Engineer: The target is the MyTH4 domain of rat Pleckstrin homology domain-containing family H member 3.

Its sequence is: HTSSALYAPLLPLPYEVSAPGPGYAPLREEAVRLFLALQALEGARRPGPLMQGVLQTCRDLPALQDELFLQLAKQTSGPAGPPGLPATQDPAALRYWQLLTCMSCTFRPGGAVRGHLLGHLERTEQALPDSELAEYARFIRKALGRTRGRELVPSLAEISALS

The starting minibinder is: GLTLRELRDAIMDHPDDFTTAELQRLLAEVTEIKDALRRSGGSKEDRVRAIAALFVLYSALDEAAYRARRQ

Predicted starting complex, target first:
Amino acid sequence: HTSSALYAPLLPLPYEVSAPGPGYAPLREEAVRLFLALQALEGARRPGPLMQGVLQTCRDLPALQDELFLQLAKQTSGPAGPPGLPATQDPAALRYWQLLTCMSCTFRPGGAVRGHLLGHLERTEQALPDSELAEYARFIRKALGRTRGRELVPSLAEISALS
Amino acid sequence: GLTLRELRDAIMDHPDDFTTAELQRLLAEVTEIKDALRRSGGSKEDRVRAIAALFVLYSALDEAAYRARRQ
Repeated sequence: HTSSALYAPLLPLPYEVSAPGPGYAPLREEAVRLFLALQALEGARRPGPLMQGVLQTCRDLPALQDELFLQLAKQTSGPAGPPGLPATQDPAALRYWQLLTCMSCTFRPGGAVRGHLLGHLERTEQALPDSELAEYARFIRKALGRTRGRELVPSLAEISALS
Repeated sequence: GLTLRELRDAIMDHPDDFTTAELQRLLAEVTEIKDALRRSGGSKEDRVRAIAALFVLYSALDEAAYRARRQ
């Protein structure tokens, strides 16, 4: 987990002098807001709307998609420890896996980010066979194999089905 | 019949092979499977398999409705 006090984007983001569109701040400021939303997800009383808001921001600001994919890969790597430690007992980890699922069904990551994600998913399946997380990883890998994402972000009903 | 994973994959790979009515029926059936697993304390892996199938079913229905409105 990355501390909220020291966020810096994992990828270079385009410099923007002005806001990229209505209702959005400059791109680097929006990246910070997404990171804070991920941190807030850990304790959120209403995680569905928070997840949907993050997804809609990534739809509206495509430059943030790869950054969010990488942040979620980091958050779904779990606490440090040997392979096979049960991360399935951590409710915050499951929320990150659910959001990664939504992202992977909705958007296509860039080539290097996709390769990193596939490696992460394979390691999860190998470390935690026959687990809840392995099933998420298997599904996400299938979703990432599709040529196209989708036009609409998941509805609240779809996100709710994940829980 | 198909396993939950096989159903999920069939819908993901070939959404046009399913009518809206078939998708709606399957949505109801998989929802009941998920709810039954939750009530029984069944396998968490099976719950994720059901959840993934539900997500794909909702996605297929939402995409079909979106395309119909844009036509």

Analyst: All structures and effects on binding here are computational predictions, not measurements.

Engineer: What does A52→W/Y66→K do to the starting binder?

Analyst: It is predicted to destabilize the complex greatly. On binder helix 3, A52 touches the target's F139, while tryptophan also reaches T101, Y136 and L162. Binder Y66 rests against target E151 and L152, whereas lysine only grazes E151. The indole may be too bulky, or the tyrosine may be missed; this pair cannot tell us which. The start remains the incumbent.

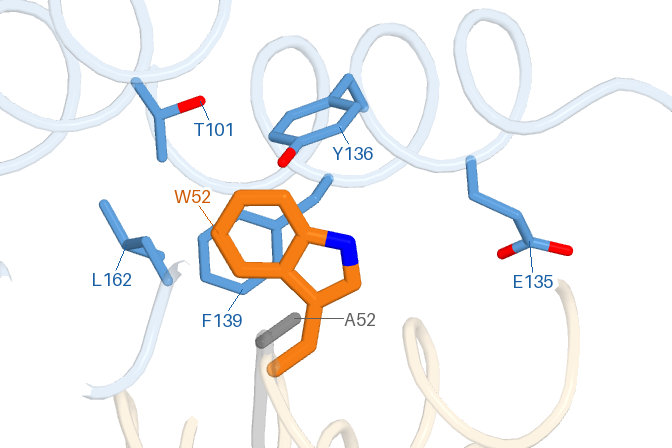
A52→W beside target T101, E135, Y136, F139 and L162, with the old side chain gray, the new one orange and target residues blue. Throughout, dashed lines are the polar contacts of just the one model drawn; the description keeps to bonds found in a majority of the models.

Engineer: How about I51→S/F55→V/S59→E?

Analyst: That mutant probably comes out behind in the prediction, so it is dropped. Binder F55 lies against target C102, C105, F139, P154, E158 and L162; valine reaches only T101, F139 and L162, and the binder shifts. Its S51 gains hydrogen bonds to the target backbone, and E59 trades serine's hydrogen bonds for salt bridges with target R146 and R150. These may not repay the lost aromatic packing.

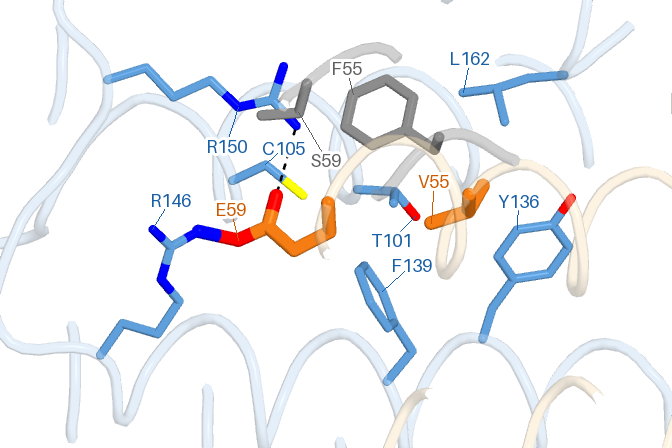
F55→V/S59→E with target T101, C105, Y136, F139, R146, R150 and L162.

Engineer: And V56→K alone?

Analyst: It falls far behind in the prediction, and valine stays. Binder V56 sits against target F139, and with lysine there is no reliable placement of the binder. A likely reason is the cost of burying a charge against that nonpolar ring.

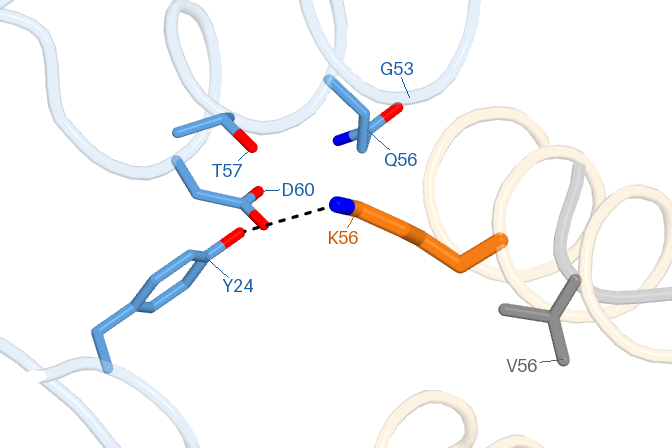
V56→K, with the old binder overlaid on the new pose, near target Y24, G53, Q56, T57 and D60.

Engineer: What happens with M12→Q/Y66→H?

Analyst: The pair is predicted to destabilize the complex and is not kept. From binder helix 1, M12 spans target F139, K142, A143 and R146, while the more polar glutamine retains only R146. Binder H66 hydrogen-bonds to target E151 but gives up L152. Both substitutions shed hydrophobic contact, so either could be responsible.

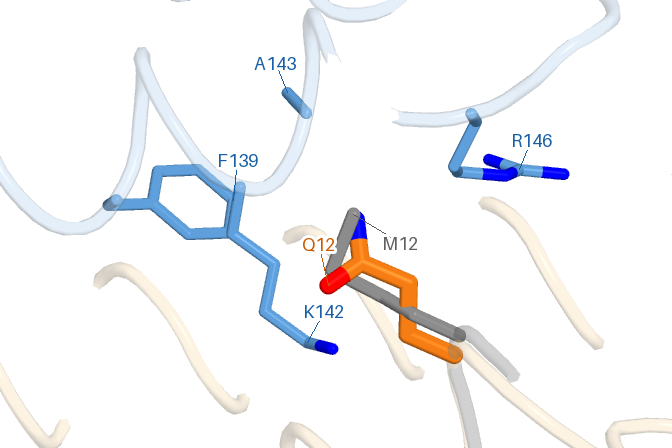
M12→Q beside target F139, K142, A143 and R146.

Engineer: How does R47→Q/V48→A/A52→F fare?

Analyst: It comes out far ahead in the prediction and becomes the incumbent. Binder F52 extends alanine's contact with target F139 to E135, Y136 and L162. A helical turn away, A48 keeps target E135 but releases E132 and Y136, and Q47 loses arginine's faint touch on target S163. Phenylalanine plausibly fills a hydrophobic patch, with A48 making room that the earlier tryptophan lacked, but no substitution is isolated here.

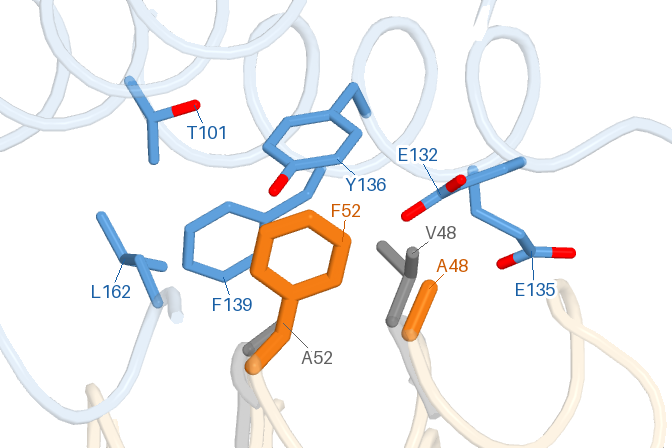
V48→A/A52→F among target T101, E132, E135, Y136, F139 and L162.

Engineer: On that background, what about D9→Y/E45→S/Y58→D?

Analyst: A large destabilization is predicted, so the incumbent holds. Binder D9 normally meets target K142, E45 meets D130, S131 and E135, and Y58 covers A157, E158 and A161. The mutant has no dependable binding arrangement. Swapping a ring for an acid beside target E158 could be costly, though the other substitutions may contribute.

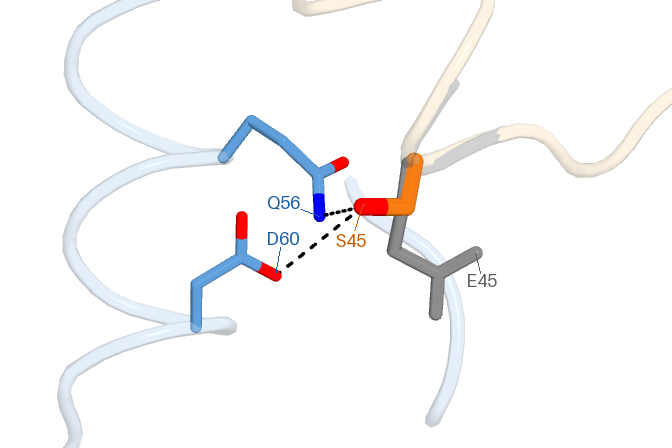
E45→S, with the old binder overlaid on the new pose, near target Q56 and D60.

Engineer: What does Y66→K do by itself?

Analyst: It comes out about level in the prediction, and tyrosine stays. Lysine keeps contact with target L152, loses the hydrogen bond to E151 and approaches the positive R150. That tolerance suggests tryptophan was the larger problem in A52→W/Y66→K, although the background differs.

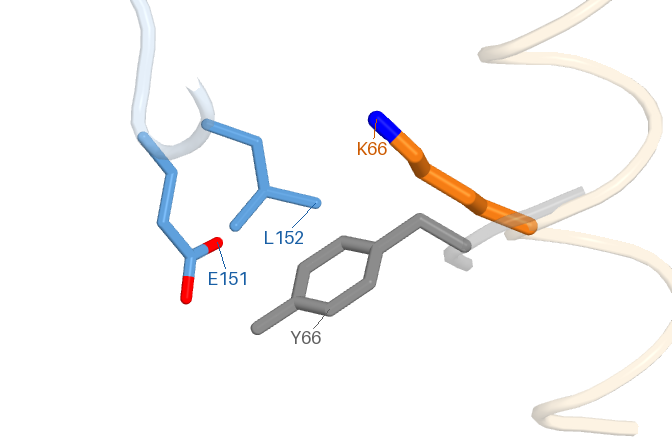
Y66→K next to target E151 and L152.

Engineer: And L54→Y/V56→M/D62→H?

Analyst: This mutant comes out behind in the prediction and is set aside. Binder Y54 leans on target A161, which leucine only brushed, and M56 keeps valine's contact with target F139. At binder position 62, a hydrogen bond to target S155 gives way to one with R150, plus contact with L152. Elsewhere, binder F55 loses target C102 and Y58 loses A157, so the larger side chains may disturb how helix 3 sits.

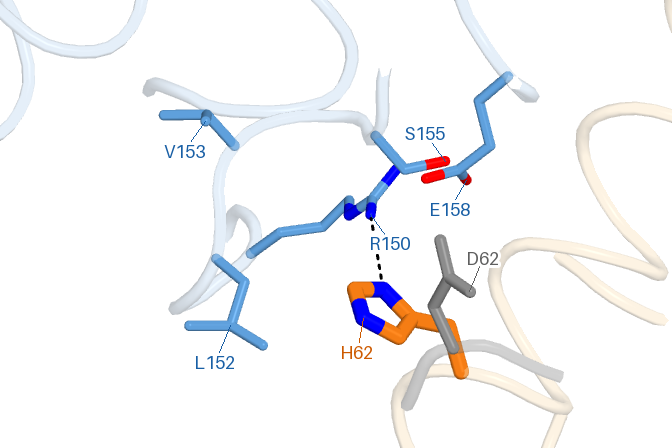
D62→H with target R150, L152, V153, S155 and E158.

Engineer: What if D62→H is the only substitution?

Analyst: It is predicted to stabilize the complex slightly and is carried forward. Aspartate sat near the like charge of target E158; histidine hydrogen-bonds to that residue and lies against L152 and S155, which may be a somewhat better fit. The preceding loss therefore seems to involve L54→Y, V56→M or both.

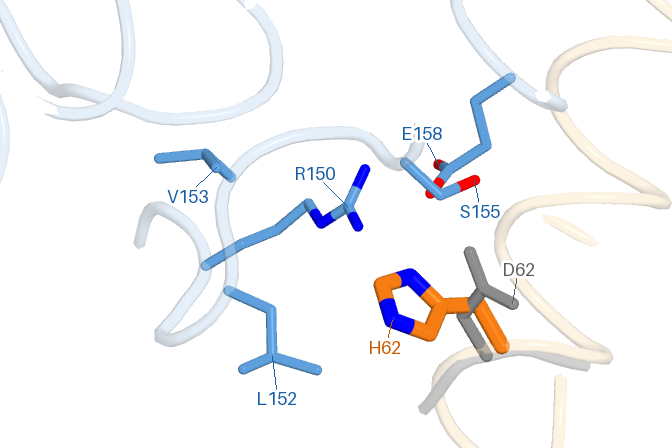
D62→H alone, beside target R150, L152, V153, S155 and E158.

Engineer: How does E45→A compare?

Analyst: Predicted stability is essentially unchanged, so E45 remains. This binder glutamate, early in helix 3, touches target loop residues D130 and S131, which alanine merely skims. Those contacts appear to add little.

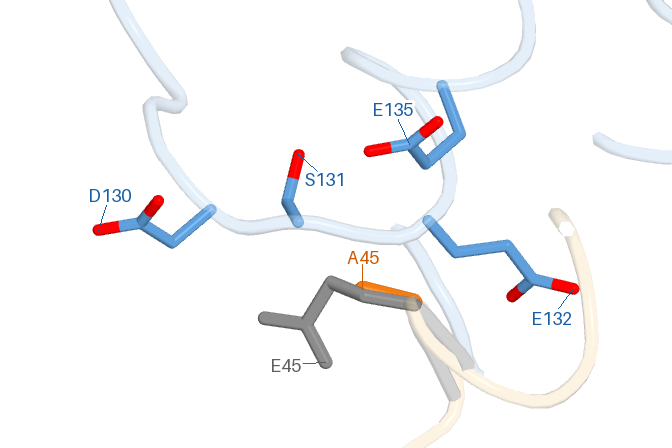
E45→A near target D130, S131, E132 and E135.

Engineer: And H62→E?

Analyst: The prediction is roughly a tie, and histidine is retained. Glutamate gives up the hydrogen bond to target E158 but still lies against it, and bonds to S155. Since an acid is tolerated, charge relief alone is unlikely to explain histidine's edge over aspartate; reach may matter too.

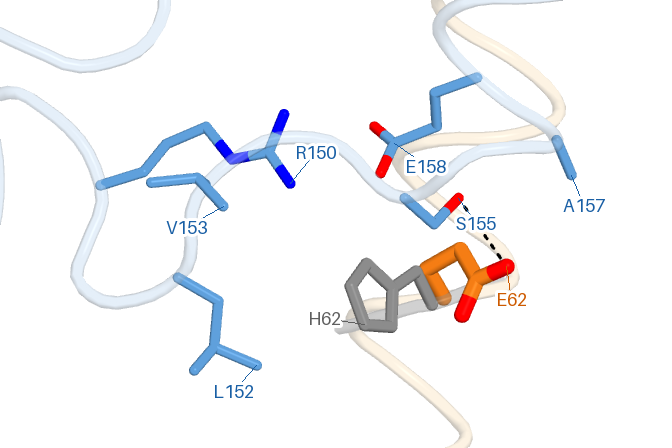
H62→E among target R150, L152, V153, S155, A157 and E158.

Engineer: What comes of E45→A/F52→A/L54→S?

Analyst: It is predicted to destabilize the complex severely and is discarded. Binder F52 engaged target E135, Y136, F139 and L162, whereas alanine scarcely reaches E135. The binder docks differently, with A45 off the target and S54 hydrogen-bonded to the backbone of target A161. Since E45→A alone was neutral, the missing ring is the likeliest cause, though L54→S is not excluded.

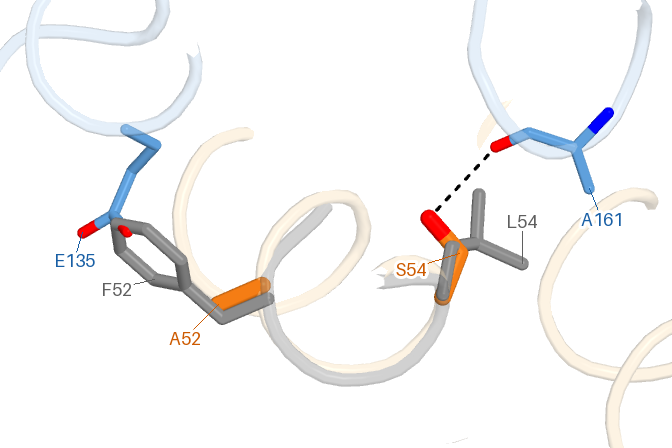
F52→A/L54→S, with the old binder overlaid on the new pose, near target E135 and A161.

Engineer: What about R49→K/I51→S?

Analyst: That pair comes out slightly ahead in the prediction and becomes the incumbent. Binder K49 still touches target E135, without arginine's salt bridge. S51 keeps isoleucine's contact with target L162 and adds a hydrogen bond to the backbone of A161, as does K34 from binder helix 2. Satisfying backbone groups near the end of the target chain may help, but the substitutions are not separated.

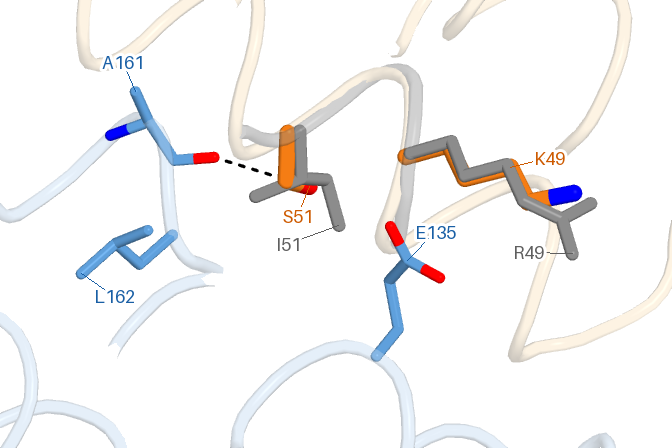
R49→K/I51→S beside target E135, A161 and L162.

Engineer: How does S59→I turn out?

Analyst: It makes no appreciable difference in the prediction, so serine stays. Binder S59 hydrogen-bonds to target R150 and E158, and isoleucine rests against the same residues. The added packing may offset the lost bonds.

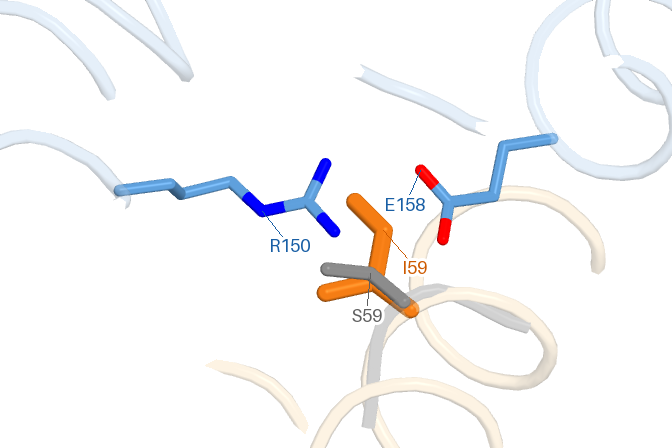
S59→I with target R150 and E158.

Engineer: And K44→N/F55→I?

Analyst: The mutant lands far behind in the prediction, leaving the incumbent in place. Binder K44 touched target E132, while asparagine just grazes T88. Binder I55 holds target F139 and L162 but loses C102, C105 and E158, and the binder moves. As with valine earlier, a smaller branched side chain seems unable to replace the ring, although neither appears alone.

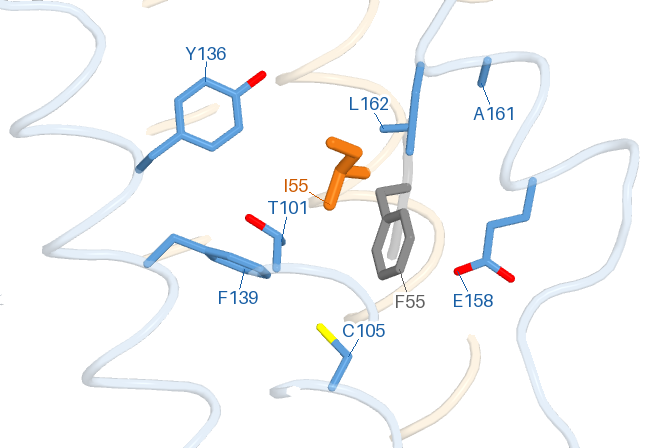
F55→I among target T101, C105, Y136, F139, E158, A161 and L162.

Engineer: What does E32→A/S59→E/H62→D do?

Analyst: It is predicted to destabilize the complex strongly and is not adopted. Position 32, on binder helix 2, has no lasting target contact either way. Binder E59 forms salt bridges with target R146 and R150, and D62 with R148, but the hydrogen bonds to target E158 vanish and the binder is displaced. E59 also presses on target C105 and F139, as in the earlier mutant carrying it. Placing an acid on that nonpolar surface may cost more than the salt bridges return.

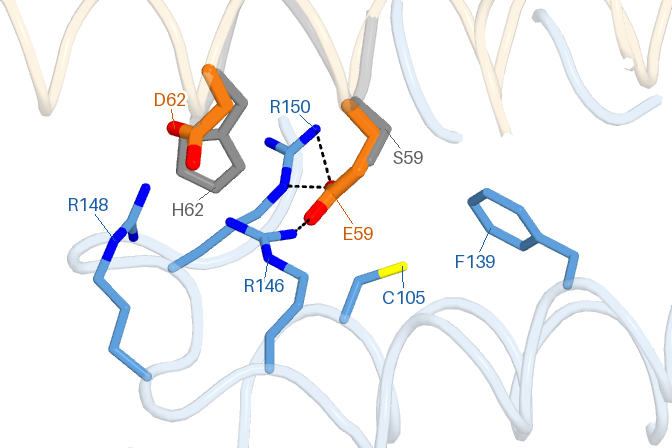
S59→E/H62→D, with the old binder overlaid on the new pose, near target C105, F139, R146, R148 and R150.

Engineer: And L54→M?

Analyst: It runs about even in the prediction, and leucine is kept. Methionine makes fuller contact with target A161, which leucine hardly reaches, but that small extra surface apparently counts for little.

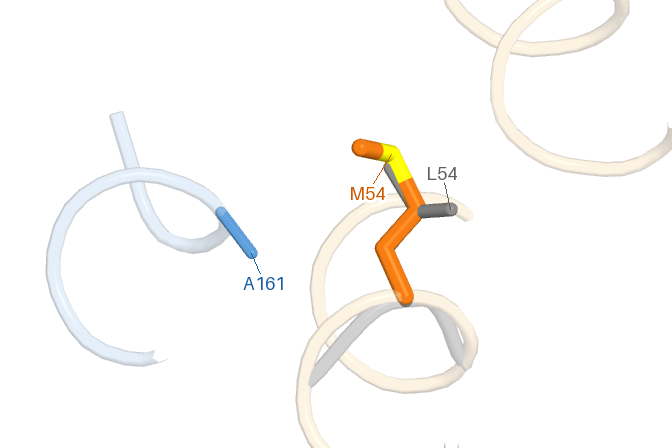
L54→M next to target A161.

Engineer: Which design is best overall?

Analyst: The incumbent carrying R47→Q/V48→A/R49→K/I51→S/A52→F/D62→H, which comes out far ahead of the start in the prediction, with a confidently modelled interface.

Its sequence is: GLTLRELRDAIMDHPDDFTTAELQRLLAEVTEIKDALRRSGGSKEDQAKASFALFVLYSALHEAAYRARRQ

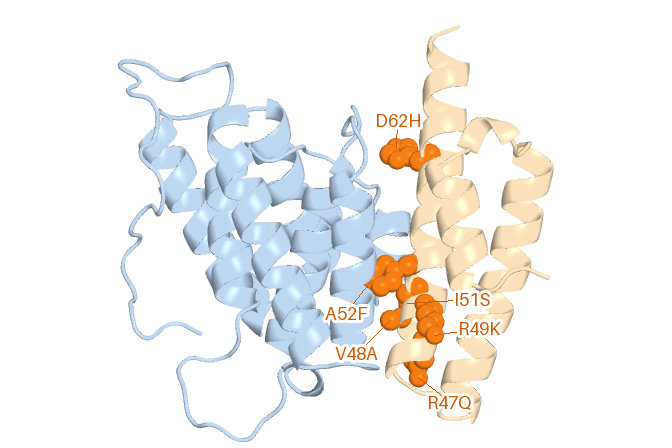
The whole final complex, with the target pale blue, the binder pale orange and side chains that differ from the start as orange spheres.

Engineer: So what does this target want from a binder?

Analyst: The predictions favor a hydrophobic core around target F139 and L162. Binder helix 3 supplies phenylalanines at 52 and 55, with a small alanine at 48 and valine at 56, while helix 1 adds M12. Much of that evidence comes from combined substitutions, so individual roles are inferred.

Around the core, they slightly favor binder H62 over aspartate beside target E158, and K49 together with S51, which bonds to the target backbone. The favored design also keeps Y58 against target A157, E158 and A161. Binder positions 45, 54, 59 and 66 each tolerate a single substitution without gain.

They argue against lysine at binder position 56 and, less directly, against shrinking either phenylalanine, putting tryptophan at 52 beside V48, or placing acids at 58 or 59, even where new salt bridges form.